# A Two-Helix Minibinder on LptE, One Mutation at a Time

The surface in question is a mostly helical face of LptE, the bacterial lipoprotein that works with LptD to deliver lipopolysaccharide to the outer membrane. One target helix offers a mixed strip: acidic E47 and D51, polar N48, greasy V54 and L55, then T58 and basic R59. Beside it lies a loop running from G61 through R64 and V65 to S66 and S67. On the other side, D133, E136 and R139 add more charge. The binder covers this face with two helices.

Every structure, contact and ranking below is computed, not measured, so read each binding effect as a prediction.

Target sequence, LptE: MRKMVIFGALLLVGCCGYSTRALLPSYLKTIYISDVENKTLRPLLAENLRDGVVLAFTRSGRLRVSSDASADLVLRVSITGYRRTAAVYDASRNVSQWKYELRFESQCRDQVKNTVLWDDRKTTSEVLDAELDEEEGIRKLLERAADEIVRSTLLAW

Starting binder, the first parent: SILEELEKQREFILKFIDEKKKQIEELKKNPKAEKNREFKERINKGAIKVLKIVNIEIKIVKILLQ

Structure prediction before any mutation:
């Protein structure tokens, strides 16, 4: 009975580390999130996306986010476009749902092997109720984009 | 070691939370920035939750290393 309790506690600690890092090579432990470039006319997208990406990597627990650019991985993101378009109209011909789109380019570099781990151009989208104000829609869009960036990094193997 | 890595993660999260708190206080001075402040508060709330998890993990690892 004592061995099963100790074994269970070890599995909990190992499970968090083991299952979250099953796809990553063991030499990759840290990631630096570079300042996000904003090529659009809409302010605050880059700062808020960077905050979302930092939080998303921190939540994943698979890579430690570092303040040091000499980290094992370096992520660079450039926001190239944002738009909101009508997606659905109601019976009175008013917009009932908006489609939010964020275009961005991302590159993740492996600095240990000096190679590009992945790069991509992506459009992330959300269709949201028109009663939601645009700033809240943008926040949801940025959270989705951040989650996609984290998944791209963790699944690049 | 795993404890050393967890402590580095905790230190980073604490600095991130402190940075967001300062940004939130600055944004409170501008009523036109309410939506951005709310976003930063959501980010900080998420970071505080991660900090709680990391603190628990550190406690567990310290017990296991005894």
């Amino acid at each position: 009975m004592r061995k099963m309790v100790i074994f269970g506690a070890l599995l909990l600690v190992g499970c968090c580390g083991y299952s979250t890092r099953a796809l990553l090579p063991s030499y990759l432990k840290t990631i630096y999130i570079s300042d996000v470039e904003n090529k659009t006319l809409r302010p605050l997208l880059a700062e808020n996306l960077r905050d979302g990406v930092v939080l998303a990597f921190t939540r994943s627990g698979r890579l430690r986010v570092s303040s040091d650019a000499s980290a094992d991985l370096v992520l660079r993101v450039s926001i190239t476009g944002y738009r909101r378009t009508a997606a659905v109209y109601d019976a009175s011909r008013n917009v009932s749902q908006w489609k939010y789109e964020l275009r961005f380019e991302s590159q993740c570099r492996d600095q240990v092997k000096n190679t590009v781990l992945w790069d991509d151009r992506k459009t992330t989208s959300e269709v949201l109720d028109a009663e939601l104000d645009e700033e809240e829609g943008i926040r949801k869009l940025l959270e989705r984009a951040a989650d996609e960036i984290v998944r791209s990094t963790l699944l690049a193997w | 070691s795993i404890l050393e890595e967890l402590e580095k993660q905790r230190e980073f999260i604490l600095k991130f939370i402190d940075e967001k708190k300062k940004q939130i206080e600055e944004l409170k001075k501008n009523p036109k920035a309410e939506k951005n402040r709310e976003f930063k508060e959501r980010i900080n709330k998420g970071a505080i939750k991660v900090l709680k998890i990391v603190n628990i993990e550190i406690k567990i690892v310290k017990i296991l290393l005894q």

Each candidate mutates the current parent, and a candidate that ranks higher becomes the next parent.

## Helix 2 over N48 and R139, helix 1 beside R64

Problem: F39 sits in the first half of binder helix 2. What happens if its aromatic ring gives way to a flexible, sulfur-containing chain, F39M?

Solution: The candidate ranks far lower, and the parent stays. In the parent, F39 lies against the target's N48 and R139. With M39 the model settles on no reliable placement, so there are no new contacts to compare. A likely factor is the loss of the flat aromatic ring.

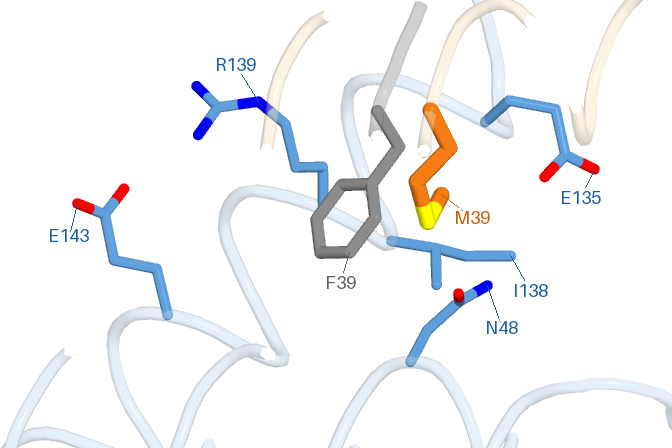
Close-up of F39M, with the old side chain in gray, the new one in orange and target residues, including N48 and R139, in blue. Dashes in these pictures mark polar contacts in a single prediction; the text follows the consensus of the predictions, so the two can differ.

Problem: K8 is near the start of binder helix 1, close to a target arginine. Does the uncharged K8I suit this spot better?

Solution: K8I is expected to be a weaker binder, and it is not kept. K8 rests against the target's R64 despite their like charges, and I8 still touches R64. Nearby, however, the binder's E5 gives up its salt bridge with R64 and pairs with the target's K29 instead. That lost pairing may outweigh any relief from removing the like charge.

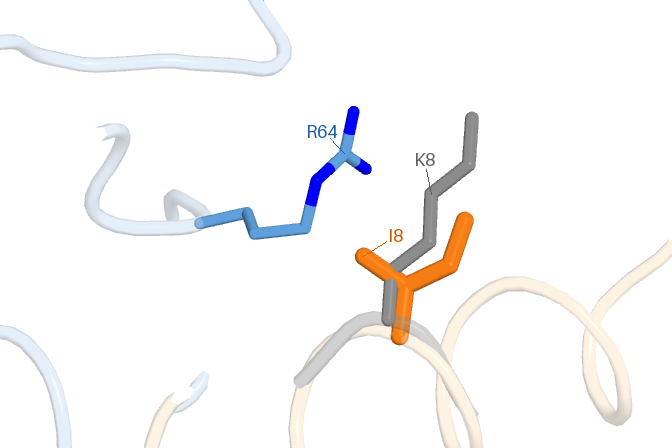
Close-up of K8I beside the target's R64.

Problem: Back at position 39, F39Y keeps the ring and adds a hydroxyl. Is that polar group welcome here?

Solution: Predicted binding is improved, and Y39 is carried into the new parent. The ring keeps its contact with the target's N48 and R139, while the side chain gains a hydrogen bond to the backbone of N48. The added polarity probably helps because it costs none of the earlier contact.

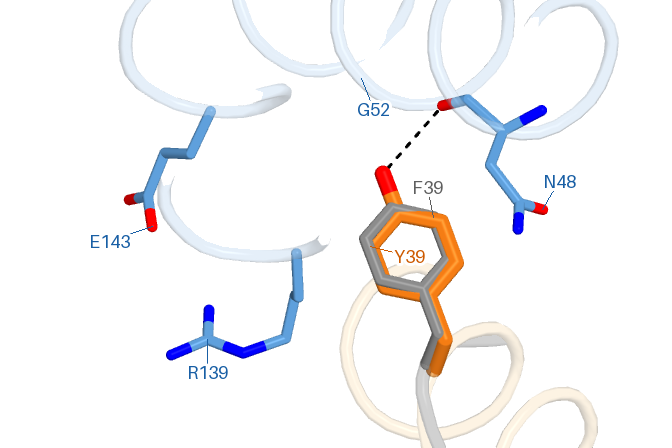
Close-up of F39Y, with target residues N48, G52, R139 and E143.

## The middle of helix 1 and its neighbors on helix 2

Problem: Two mutations arrive together: F16R in the middle of helix 1 and R42H in helix 2. How does the parent take a new charge at one site and a smaller ring at the other?

Solution: The pair is expected to hurt badly, so the parent is unchanged. F16 had covered the target's V54, and R42 had lain along R139 despite the like charge. Neither new side chain has a dependable modelled position. A charged arginine is probably a poor match for greasy V54, but the pair cannot show which mutation does the damage.

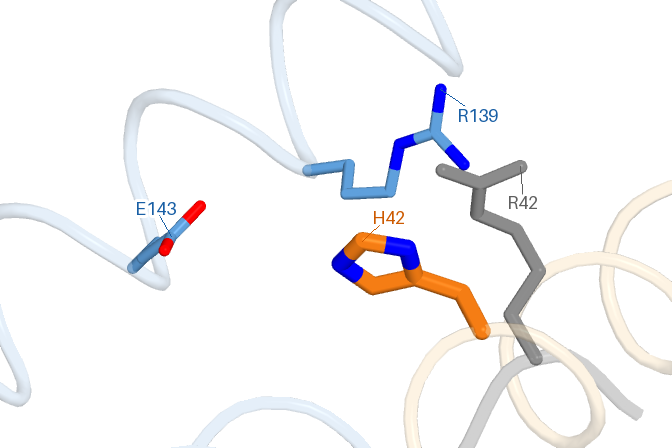
Close-up of R42H, with the target's R139 and E143.

Problem: E5F, near the start of helix 1, is joined by I43S in helix 2. Can an aromatic ring replace an acid while a small polar group replaces a greasy one?

Solution: This candidate ranks far below the parent, which stays in place. E5 had formed a salt bridge with the target's R64, and I43 had sat against D51. The model gives no trustworthy view of either replacement. Phenylalanine has no charge to offer R64, which may be part of the problem, though the two effects remain tangled.

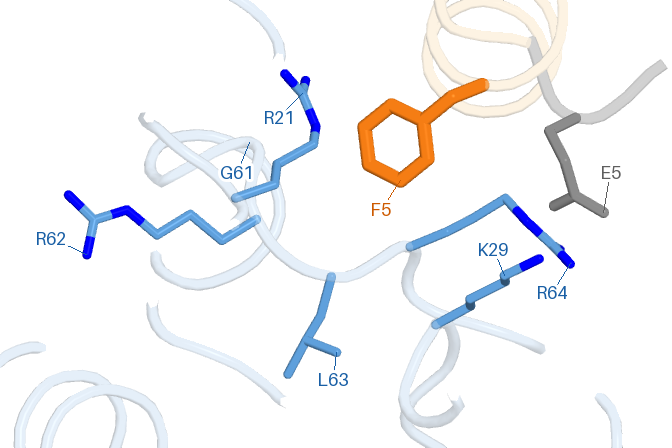
Close-up of E5F, with target residues that include G61, R62 and R64.

Problem: F12 lies in helix 1, facing the target's loop. What if it becomes an acid, F12E, with nothing else altered?

Solution: Predicted binding is greatly reduced, and F12 remains. The phenylalanine had touched the target's V54, V65 and S66; E12 touches R64, V65 and S66. The surroundings shift too: E5 swaps its R64 salt bridge for one with the target's K29, Q9 loses R64, and the binder's I60 meets the target's V13. The disturbed charge pairing around R64 is a plausible reason for the drop.

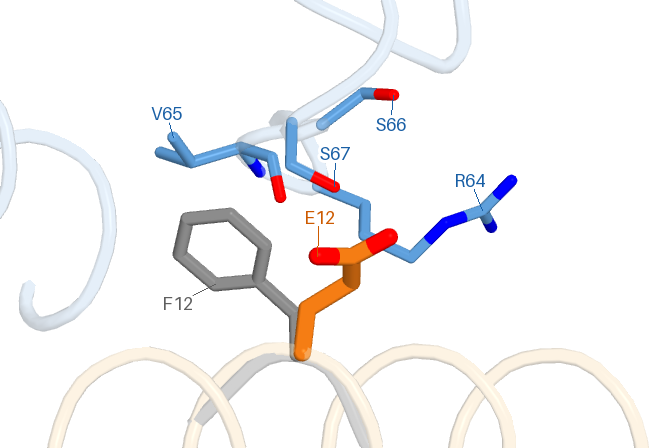
Close-up of F12E, the old binder laid onto the new pose, with the target's R64, V65, S66 and S67.

Problem: K8I returns, this time alongside F16Y, which adds a hydroxyl to the ring in mid-helix 1. Does the combination suit the Y39 parent?

Solution: It ranks far lower, and neither mutation is kept. K8 had rested on the target's R64, and F16 on V54; the model cannot place their replacements with any certainty. K8I alone also ranked lower in the earlier parent, though by less. The extra polarity of Y16 beside V54 may add to the harm, but F16Y has not been tested by itself.

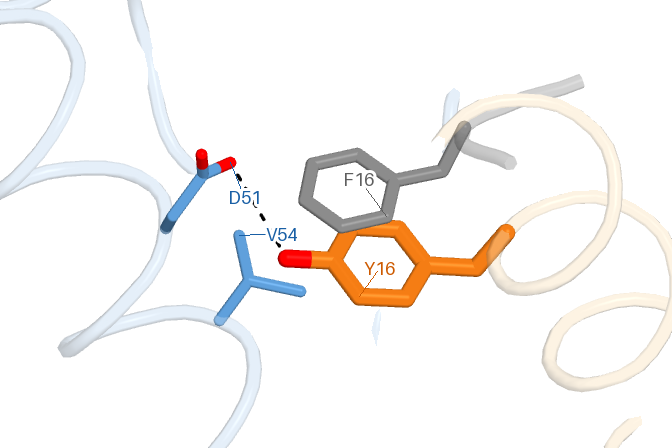
Close-up of F16Y, with the target's D51 and V54.

Problem: K15N changes a helix 1 residue with no steady target contact, while V50F puts a larger side chain on helix 2. Is there room for it?

Solution: The pair is expected to be a much weaker binder, so the parent stays. N15 still makes no steady contact, and F50 touches the target's T58 and R59 just as V50 did. The binder's Q9 loses its contact with R64. Bulk at position 50 may be a poor fit, but these contacts do not explain so large a drop.

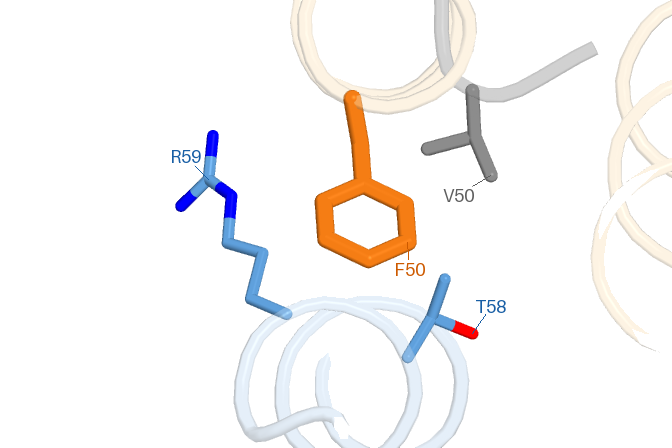
Close-up of V50F, with the target's T58 and R59.

## From the S67 loop across to L44 and D133

Problem: F12E comes back with a partner, N36Q, which lengthens a polar side chain near the start of helix 2. Does the company matter?

Solution: The double mutant ranks higher, and both E12 and Q36 join the parent. E12 gives up V54 and V65 but keeps R64 and S66, and gains hydrogen bonds to S67 and to its backbone. Q36 repeats what N36 did, touching the target's L44 and hydrogen bonding to N48. Elsewhere, K35 loses contact with E135 and K40 loses a hydrogen bond to N48. The new polar bonds probably help E12. Since F12E alone ranked far lower in the same parent, N36Q makes the difference here, although its own contacts do not reveal how.

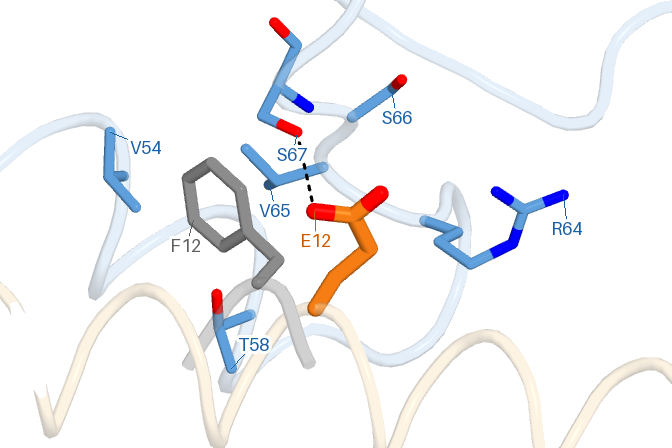
Close-up of F12E, with target residues that include R64, S66 and S67.

Problem: Q36K and Y39L alter neighboring parts of helix 2. Can a positive charge and a purely greasy chain do the work of glutamine and tyrosine?

Solution: They are expected to hurt severely, and the parent keeps Q36 and Y39. Q36 had met L44 and N48 on the target; Y39 had touched N48 and R139 and hydrogen bonded to the N48 backbone. The new side chains have no reliable modelled placement. Leucine lacks tyrosine's hydroxyl and ring, a likely loss, but the share owed to Q36K is unknown.

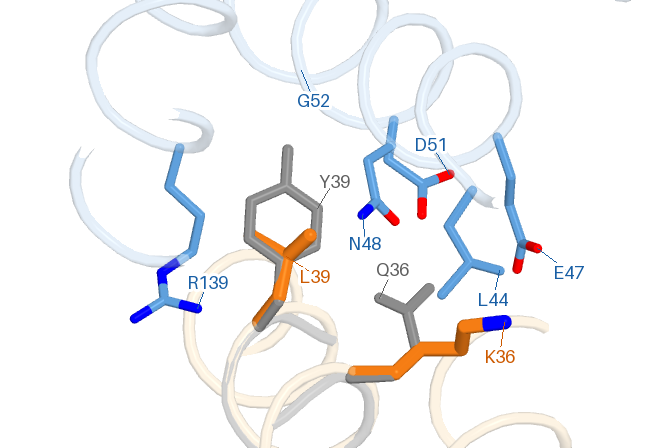
Close-up of Y39L and Q36K, the variant laid onto the earlier design's pose, with target residues that include L44, N48 and R139.

Problem: K35Y replaces a charge with a ring at the start of helix 2, and V50L slightly enlarges a greasy side chain farther along. How does this pair fare?

Solution: It ranks lower, and the parent holds. K35 had made a salt bridge with the target's D133. Y35 instead lies against E135 and hydrogen bonds to its backbone, while L50 keeps the contacts of V50 with T58 and R59. Neutral tyrosine cannot replace the charge pairing with D133, which may explain the drop, but V50L could also contribute.

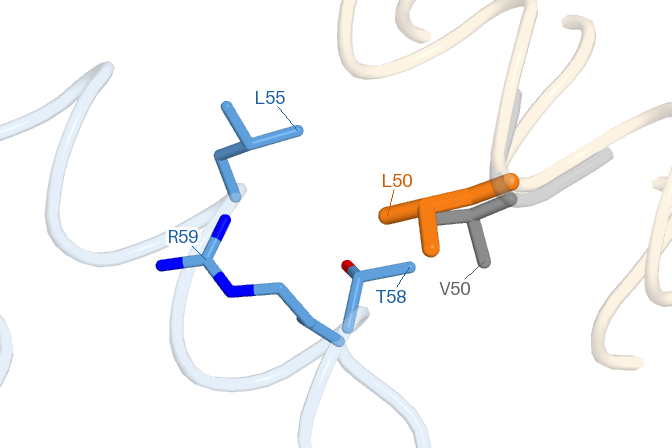
Close-up of V50L, with the target's L55, T58 and R59.

Problem: K40Y and I43L sit one turn apart on helix 2, facing the acidic end of the target strip. Is a ring useful here, and does the shape of the greasy residue matter?

Solution: Predicted binding is strongly reduced, so both originals stay. K40 had paired its charge with the target's E47 and D51, and I43 had rested against D51. The mutant model offers no dependable contacts. Tyrosine brings no positive charge to those acids, a probable cost, while the effect of I43L cannot be separated.

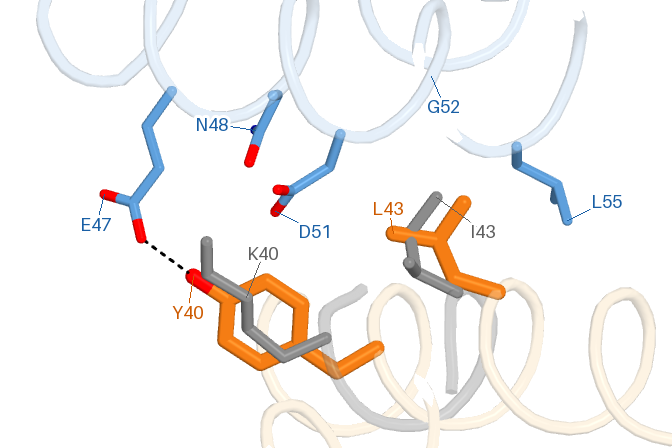
Close-up of K40Y and I43L, with target residues that include E47, N48 and D51.

## Helix 1 from G61 to D51

Problem: I13R and F16Y both make the middle of helix 1 more polar. Will the target's T58 and V54 accept that?

Solution: This candidate ranks far lower, and the parent is untouched. I13 had covered T58, and F16 had covered V54; neither mutant side chain can be placed with assurance. The added charge and polarity probably suit this greasy stretch badly, with the blame still shared between the two mutations.

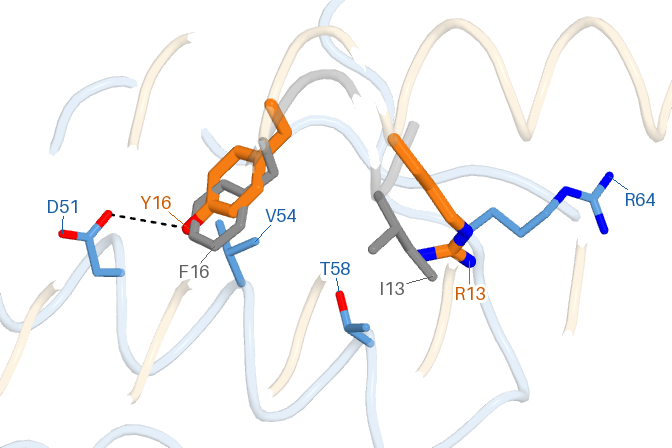
Close-up of F16Y and I13R, with the target's D51, V54, T58 and R64.

Problem: Q9R lengthens and charges a helix 1 side chain near R64, while V50S shrinks and polarizes one on helix 2. What does the pair do?

Solution: It is expected to help, and R9 and S50 enter the parent. Q9 had lain against the target's R64; R9 hydrogen bonds to the backbone of G61. S50 keeps only faint contact with T58 and R59, where V50 had sat firmly. The backbone of the binder's K35 also gains a hydrogen bond to R139. The new polar bonds may account for the gain, but neither mutation is isolated.

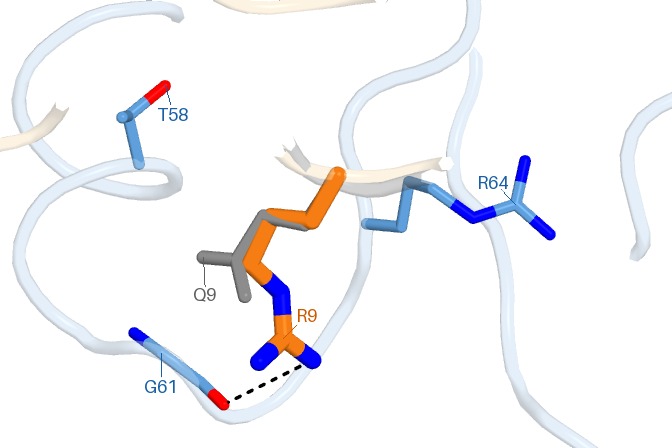
Close-up of Q9R, with the target's T58, G61 and R64.

Problem: K15P and A47D fall at the margins of the interface, one on each helix. Are such places free to change?

Solution: Apparently not in this pairing, which ranks far lower and is dropped. K15 had only grazed the target's S67, and A47 only L55. No reliable mutant contacts emerge. A charged aspartate is probably unwelcome beside greasy L55, but such light contacts cannot account for the size of the drop, and K15P may matter as much or more.

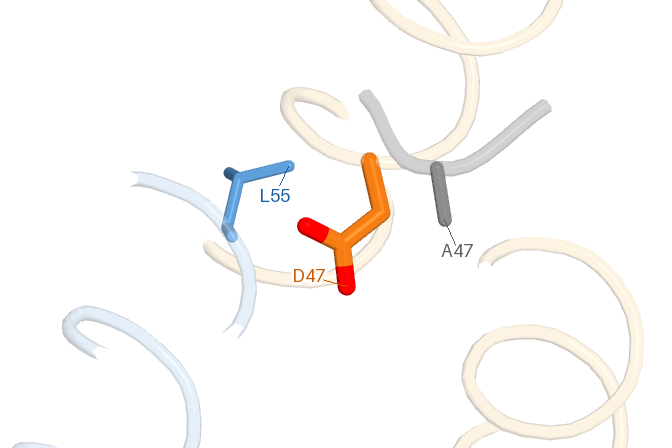
Close-up of A47D, with the target's L55.

Problem: K20 lies toward the end of helix 1, across from an acid. What does reversing its charge, K20E, do?

Solution: K20E is expected to be a far weaker binder, and the parent keeps its lysine. K20 had touched the target's D51 and formed a salt bridge with it. E20 has no dependable position in the model. Two negative charges facing each other would repel, the likeliest reason here, and this mutation was made alone.

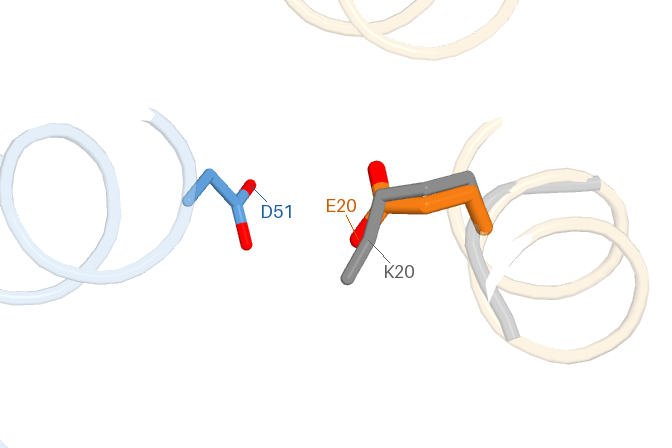
Close-up of K20E, the variant laid onto the earlier design's pose, with the target's D51.

## The assembled interface

The best design is the parent that gained Q9R and V50S. It also carries F12E, N36Q and F39Y, and it ranks far above the starting binder.

Final binder: SILEELEKRREEILKFIDEKKKQIEELKKNPKAEKQREYKERINKGAIKSLKIVNIEIKIVKILLQ

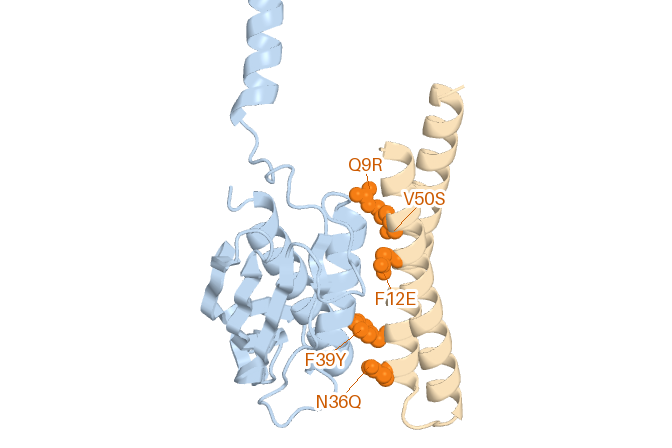
The whole final complex, with the target in pale blue, the binder in pale orange and the side chains that differ from the start as orange spheres.

## What this target wants from a binder

The predictions favor matching charge with opposite charge. K20 facing D51 is the clearest case, since reversing it alone is costly. K40 near E47 and D51, K35 near D133, and E5 near R64 point the same way, though their replacements were tested only in pairs.

Position 39 favors an aromatic ring with a hydroxyl: tyrosine ranks above phenylalanine, and methionine far below it. Around V54 and T58, F16 and I13 look best left greasy, but again only paired mutations say so.

The S67 loop can reward an acid at position 12, yet only with glutamine at position 36; alone, F12E is predicted to hurt. Position 8 favors lysine over isoleucine, even beside R64. At position 50, the small serine appears in a better pair and the larger leucine and phenylalanine in worse ones, a hint rather than a rule. Arginine at position 9 shares its gain with that serine.

Avoid reversing a paired charge, trading away the ring at position 39, or assuming that a lightly touching residue is free to change.